# Fitting a nanobody to a helix and a strand edge

A protein surface that sets tyrosines and aliphatic side chains beside an open strand edge and charged loops poses a mixed chemical problem. A binder has to cover the greasy parts, line up with the backbone's hydrogen-bonding groups and leave the charges with either water or a partner. The target here, ribosomal-protein-alanine N-acetyltransferase from Bacillales, offered such a surface.

Target sequence: MRTTDLDRIQEIERASFTVPWSRNAFYGELADNHFARYIVAQRGDLVVGYAGMWLILDEAHITNIAVHPEARRQHVGETLLRYAMAYARSQGAMRMTLEVRVSNAPAQHLYRKLGFTAKGVRRGYYTDNHEDAIIMWAELGQFDGRIDPDEEAGAAAQGDAVPGAGGEKSAEDRRGGRRPGDAGEV

Starting nanobody: EVQLVESGGGLVQPGGSLRLSCAASGRAYSIFDMAWYRQAPGKGRELVAGINLLGDALYADSVKGRFTISRDNAKNTLYLQMNSLRPEDTAVYYCAASTSANIDFSRLSERDFDYWGQGTLVTVSS

Here is the predicted structure of the unmutated complex.
């Protein structure tokens, strides 16, 4: 993610989240947060999605995944998450975690397809409607950058997102204003 | 910023082999897509092969079956194994890298790459 992407990233943010990050919050992440890693997904010259994570020791913590509404249901979310997992592995991460709304069945199916399993619940995690979050983890030690070899386990969440669900809404509230992970991590 | 340094070029006879390497240095941020481009004297620069962070590769038709692109993601190092070399493979070979993931990798374009090496010369001559 480059500073020249920020106008387009903000467009995706406003279309994806009820409390979008400001341009300055993204700039601060790119310039000052040593642990932050941000990935943009492109189709030609057009940014169509992004993912953010914090790399802390041997863990990758997804802060957000967002896909532009016009690019949803085209496997962009799945491909972006596969890139994020391969990147985290290449940086020495052994496992990855995310939060997802209990109501977001398509995203949960995608995450299970890619090797995530539910490990807990955070009650009332999402401040917009007080919805619970499912905490999911995946092991990265066997991830080779391909589609999950567990081809019988899950219904494929084909990037078939409901409006606003783009496979990444789970990280929305953790960014509550300025910094990912300040909100609701307790 | 990212710096790319190619190596492994040289003079080789037709039918011979060379292995090019490209080392990335600078900022510790991820490089997602990488490619080899080449430019023969008096010609435009053309894609030889590309590879993404997931290991998906694509090749120009003129090199398919003879060249193999590979990468070491942990070292941010790109390789090109060139076999059955022909005089028309004579060119300056450039390493290119992108810090963005191209979702439509099959449509990889020269403008998708943010960083370029200075090139290494490959001469195929009897």
């Amino acid at each position: 993610m480059r500073t020249t992407d920020l106008d387009r990233i903000q467009e995706i943010e406003r279309a994806s989240f009820t409390v979008p990050w400001s341009r300055n919050a993204f700039y601060g992440e790119l310039a000052d947060n040593h642990f932050a890693r941000y990935i943009v997904a492109q189709r030609g010259d057009l940014v169509v999605g992004y993912a953010g994570m914090w790399l802390i020791l041997d863990e990758a913590h997804i802060t957000n995944i967002a896909v532009h509404p016009e690019a949803r249901r085209q496997h962009v979310g799945e491909t972006l998450l596969r890139y994020a997992m391969a990147y985290a592995r290449s940086q020495g991460a052994m496992r990855m975690t995310l939060e997802v709304r209990v109501s977001n069945a398509p995203a949960q199916h995608l995450y299970r397809k890619l090797g995530f399993t539910a490990k807990g619940v955070r009650r009332g995690y999402y401040t917009d409607n007080h919805e619970d979050a499912i905490i999911m983890w995946a092991e990265l030690g066997q991830f080779d950058g391909r589609i999950d070899p567990d081809e019988e386990a899950g219904a494929a969440a084909q990037g078939d997102a409901v409006p606003g669900a783009g496979g990444e809404k789970s990280a929305e509230d953790r960014r509550g204003g300025r910094r990912p992970g300040d909100a609701g991590e307790v | 910023e990212v710096q790319l340094v190619e190596s492994g070029g040289g003079l080789v006879q037709p039918g011979g082999s060379l292995r090019l390497s490209c080392a990335a240095s600078g900022r510790a941020y991820s490089i997602f897509d990488m490619a080899w481009y080449r430019q023969a004297p008096g010609k435009g620069r053309e894609l030889v092969a590309g590879i993404n962070l997931l290991g998906d590769a694509l090749y120009a038709d003129s090199v398919k079956g003879r060249f193999t692109i590979s990468r070491d993601n942990a070292k941010n190092t790109l390789y090109l194994q060139m076999n059955s070399l022909r005089p028309e493979d004579t060119a300056v070979y450039y390493c290119a890298a992108s810090t963005s993931a191209n979702i439509d990798f099959s449509r990889l374009s020269e403008r998708d790459f943010d960083y370029w090496g200075q090139g290494t010369l490959v001469t195929v001559s009897s």

Every structure below, and every gain, loss or tie, was computed rather than measured. Residues are numbered sequentially along each chain, with no antibody numbering scheme.

In the starting model, the binder's F32 in CDR1 and N52, L53 and L54 in CDR2 gathered around Y83 on a target helix. In CDR3, A101 and I103 made backbone hydrogen bonds to the target strand carrying V40 and Q42, while R111 and D114 formed salt bridges with target D45 and R2, respectively. Each candidate made one change to the incumbent, the best design up to that point, and was compared with it.

## CDR1 and the strand edge

With S30R included, the binder was predicted to track the starting design closely. The serine had only grazed target Y87, and the arginine made similarly faint contact with target R2. The pose shifted and binder L53 lost its contact with target A86, at no clear net cost. The change was not kept.

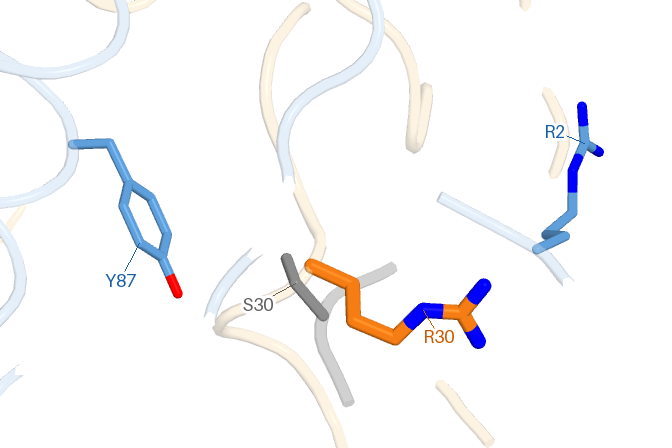
S30R near target R2 and Y87, with the old side chain in gray, the new one in orange and target residues in blue. Only one of the repeated predictions is pictured each time, with dashes for its possible hydrogen bonds; the description keeps to bonds found in a majority of the models.

The prediction for D33I was much weaker binding. The aspartate had lain just within reach of target Y83, whereas the isoleucine candidate could not be placed on the target with confidence. A polar group may matter here, but there were no reliable new contacts to test that idea against.

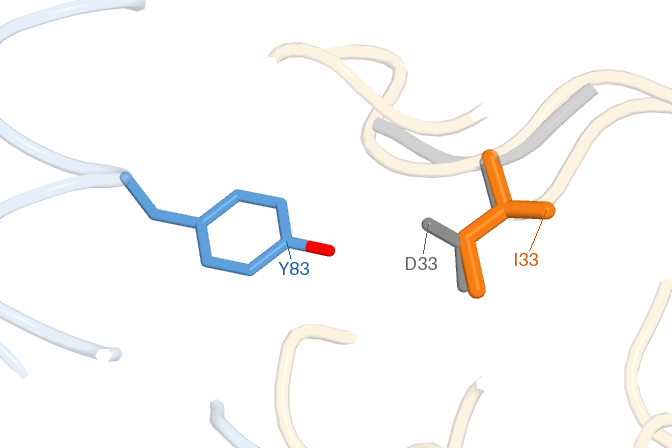
D33I beside target Y83, with the variant laid onto the earlier design's pose.

I103Y was computed to be unfavorable. The isoleucine had nestled between strand and helix, against target A41, Q42, V76 and T79. Tyrosine kept the backbone hydrogen bond to Q42 and the contact with V76, but otherwise lay against target R43, V48 and Q74. The ring was probably too large for the space that isoleucine filled.

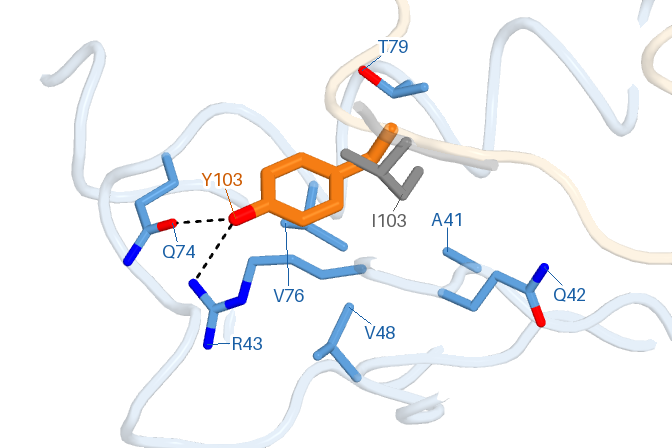
I103Y among target A41, Q42, R43, V48, Q74, V76 and T79.

A binder carrying S30T was expected to underperform the incumbent, still the starting design. Threonine pressed against target Y87 where serine had only brushed it, but binder F32 lost its own contact with that ring. The added methyl group may have gained a minor contact at the expense of a more useful one.

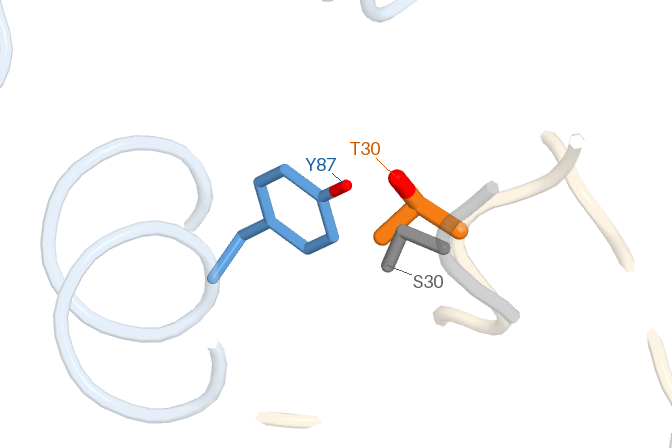
S30T next to target Y87.

## The loops around the helix

The model's estimate was that A57T strengthened binding, and this candidate became the incumbent. Neither alanine nor threonine made a steady contact with the target from this CDR2 position, so the contacts did not explain the gain.

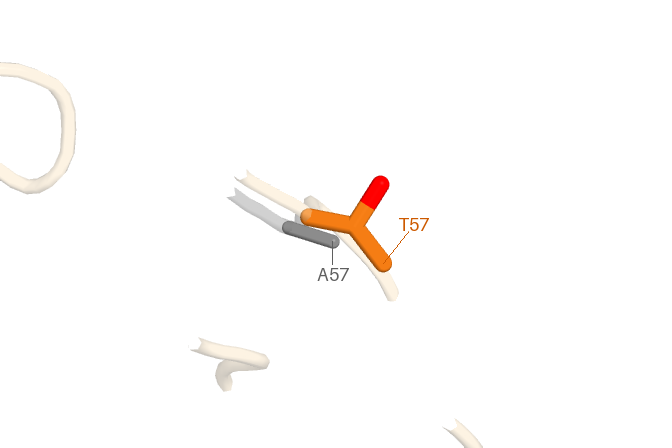
A57T, with no target residue close enough to be drawn.

N102P came out as strongly unfavorable in the prediction. The asparagine had lightly touched target Q42, G44 and Y83, and proline did the same with Q42, T79 and Y83. However, the pose moved, and binder I103 traded target T79 for V48. Proline restricts backbone geometry, so it may have strained the stretch of CDR3 that paired with the target strand.

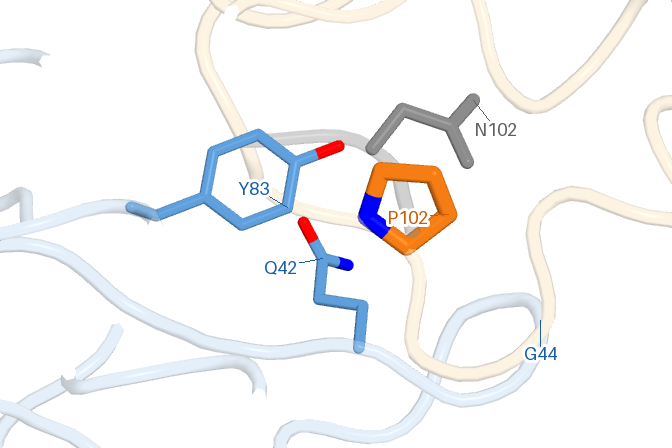
N102P with target Q42, G44 and Y83.

With L54T in place, the binder was predicted to fall behind the incumbent. Both side chains contacted target R82, Y83 and G145, so the list of partners did not account for the loss. Threonine is shorter and more polar than leucine, and plausibly covered the same surface less well.

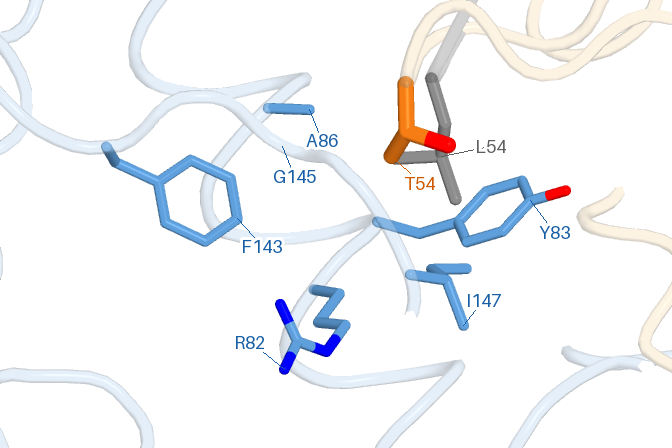
L54T among target R82, Y83, A86, F143, G145 and I147.

F32I was estimated to strengthen binding greatly, and it joined A57T in the incumbent. Like phenylalanine, isoleucine sat against target I39, Y83 and Y87, while elsewhere binder L54 lost contact with target G145. With the partners at position 32 unchanged, shape was a likely explanation: a compact, branched side chain may have fitted beside the two tyrosines better than another rigid ring.

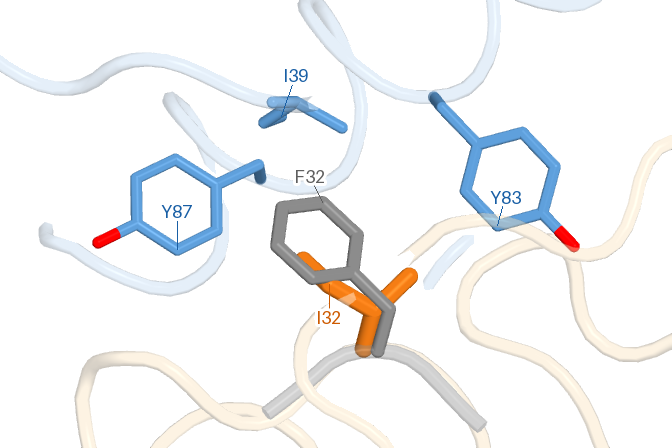
F32I against target I39, Y83 and Y87.

## The fringes of the contact surface

Y115Q had no clear computed effect and was not carried forward. At this end of CDR3, tyrosine had lacked a steady target partner, and glutamine merely skimmed target R2. Elsewhere, binder T57 met target P149, and binder R71 lay against target I147 and formed a backbone hydrogen bond with it. These additions brought no evident benefit.

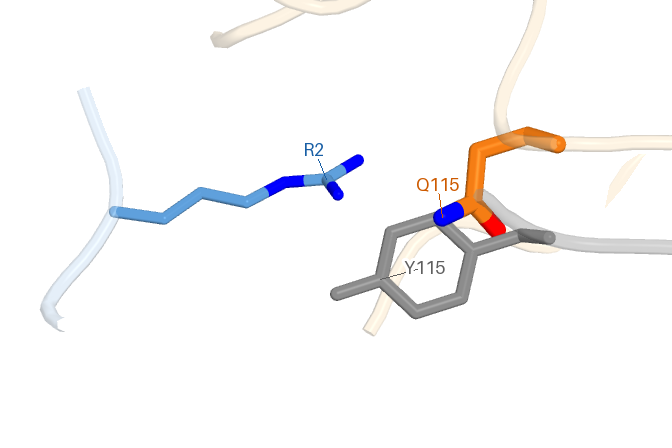
Y115Q near target R2.

The candidate with G55Q was expected to bind about as well as the incumbent, which stayed in place. This CDR2 glycine had made glancing contact with target G145 and R146, and glutamine found no consistent partner. Those light touches apparently contributed little.

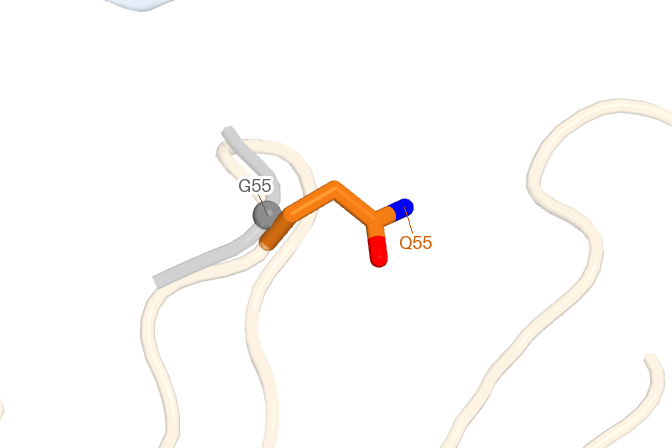
G55Q, with no target residue near enough to show.

The model suggested that D33V weakened binding sharply. In the incumbent, the aspartate formed a hydrogen bond with target Y83. Valine held no steady target contact, and the binder adopted a different pose. Since isoleucine had also fared badly here, a reasonable inference was that the carboxylate helped orient the binder in a way that branched hydrocarbons could not.

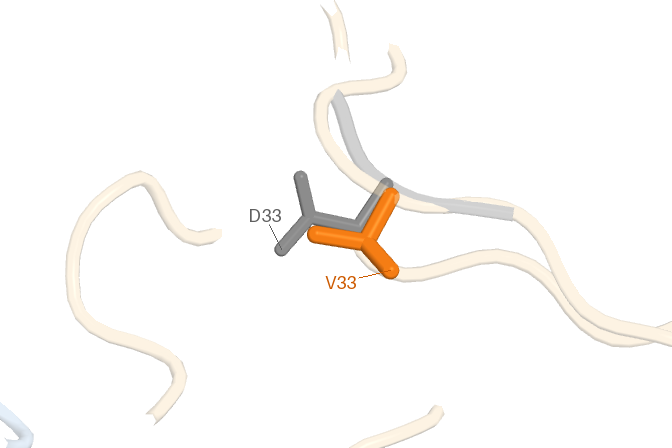
D33V, with the old binder laid onto the new pose and no target residue close enough to be drawn.

S98T was neutral in the prediction and was left behind. Neither side chain engaged the target consistently from this CDR3 position. Binder I51 gained a contact with target I147, and binder N73 with target S90, without an apparent advantage.

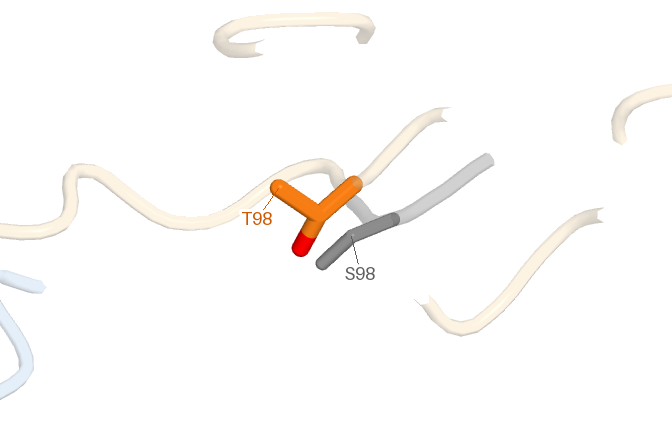
S98T, with no target residue within drawing distance.

## Near the target's Y83 and Y87

With I32L, predicted binding stayed close to the incumbent's, and isoleucine was retained. Leucine kept target I39 and Y83 but lost Y87. Binder D33 settled against target Y83, while binder Y29 lost its contact with target R37 and its backbone hydrogen bond to Y87. Position 32 thus seemed to accept either aliphatic shape.

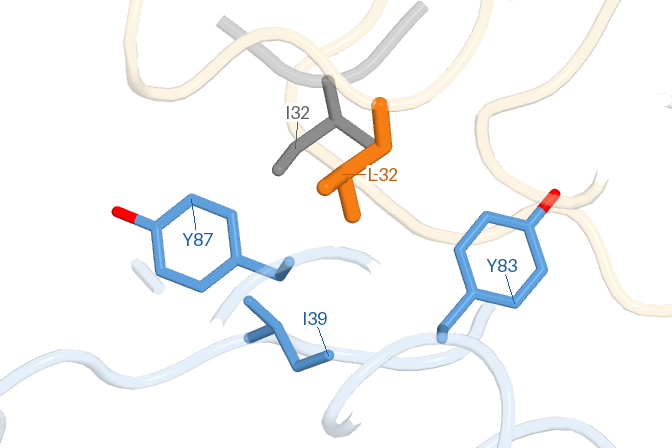
I32L with target I39, Y83 and Y87.

The estimate for Y29M was weaker binding. The CDR1 tyrosine had rested on target R37 and made a backbone hydrogen bond to target Y87. Methionine lost both and made a backbone hydrogen bond to target Q91 in a shifted pose. New contacts from binder T57 and R71 to target P149 and I147 did not make up the difference. A flat ring may suit the arginine better than a flexible chain does.

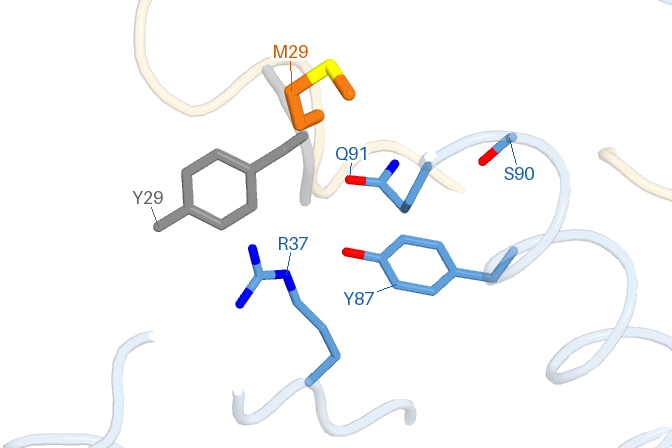
Y29M among target R37, Y87, S90 and Q91.

N102L was computed to be favorable, and it entered the incumbent. Leucine, like the asparagine before it, only brushed target Q42 and Y83, though binder D33 now sat snugly against Y83. The benefit may have been indirect, but that same contact had appeared with I32L without a gain, so it was at most a partial explanation.

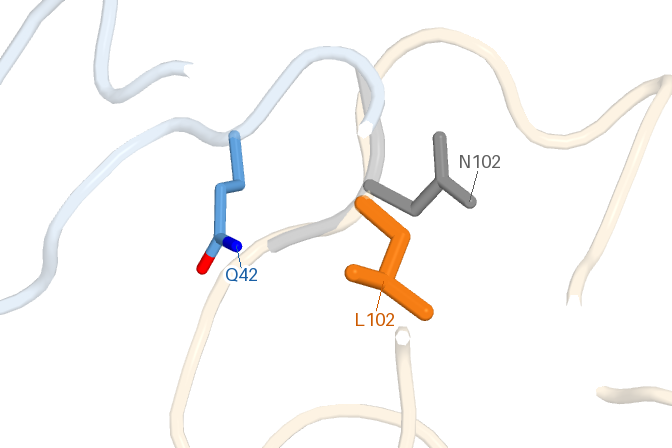
N102L beside target Q42.

## The interface as a whole

The best design combined F32I, A57T and N102L. It was predicted to bind far better than the start, and its interface was modelled with confidence.

Final sequence: EVQLVESGGGLVQPGGSLRLSCAASGRAYSIIDMAWYRQAPGKGRELVAGINLLGDTLYADSVKGRFTISRDNAKNTLYLQMNSLRPEDTAVYYCAASTSALIDFSRLSERDFDYWGQGTLVTVSS

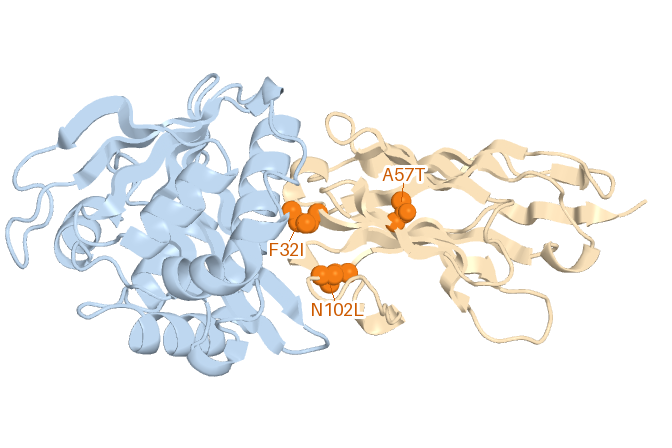
The final complex, with the target in pale blue, the binder in pale orange and the side chains that differ from the start as orange spheres.

At the target helix, the predictions favored aliphatic cover around Y83 and Y87: isoleucine or leucine at binder position 32, alongside L53 and L54. They also favored an aspartate at binder position 33 to hydrogen-bond with target Y83, and a tyrosine at 29 against target R37.

At the strand edge, the preferred model paired the backbone of binder A101 and I103 with the target's V40 to Q42 stretch, with the isoleucine tucked toward the helix and leucine at 102. Binder S100 hydrogen-bonded to target Q42, and the salt bridges from binder R111 and D114 persisted, though none of these three was varied. Threonine was favored at binder position 57 for reasons the contacts left open.

On the binder, the predictions argued against branched hydrophobic residues at 33, proline at 102, aromatic bulk at 32 or 103, methionine at 29 and threonine at 30 or 54. Overall, they tended to reward a good fit around the helix and strand more than extra contacts at the rim.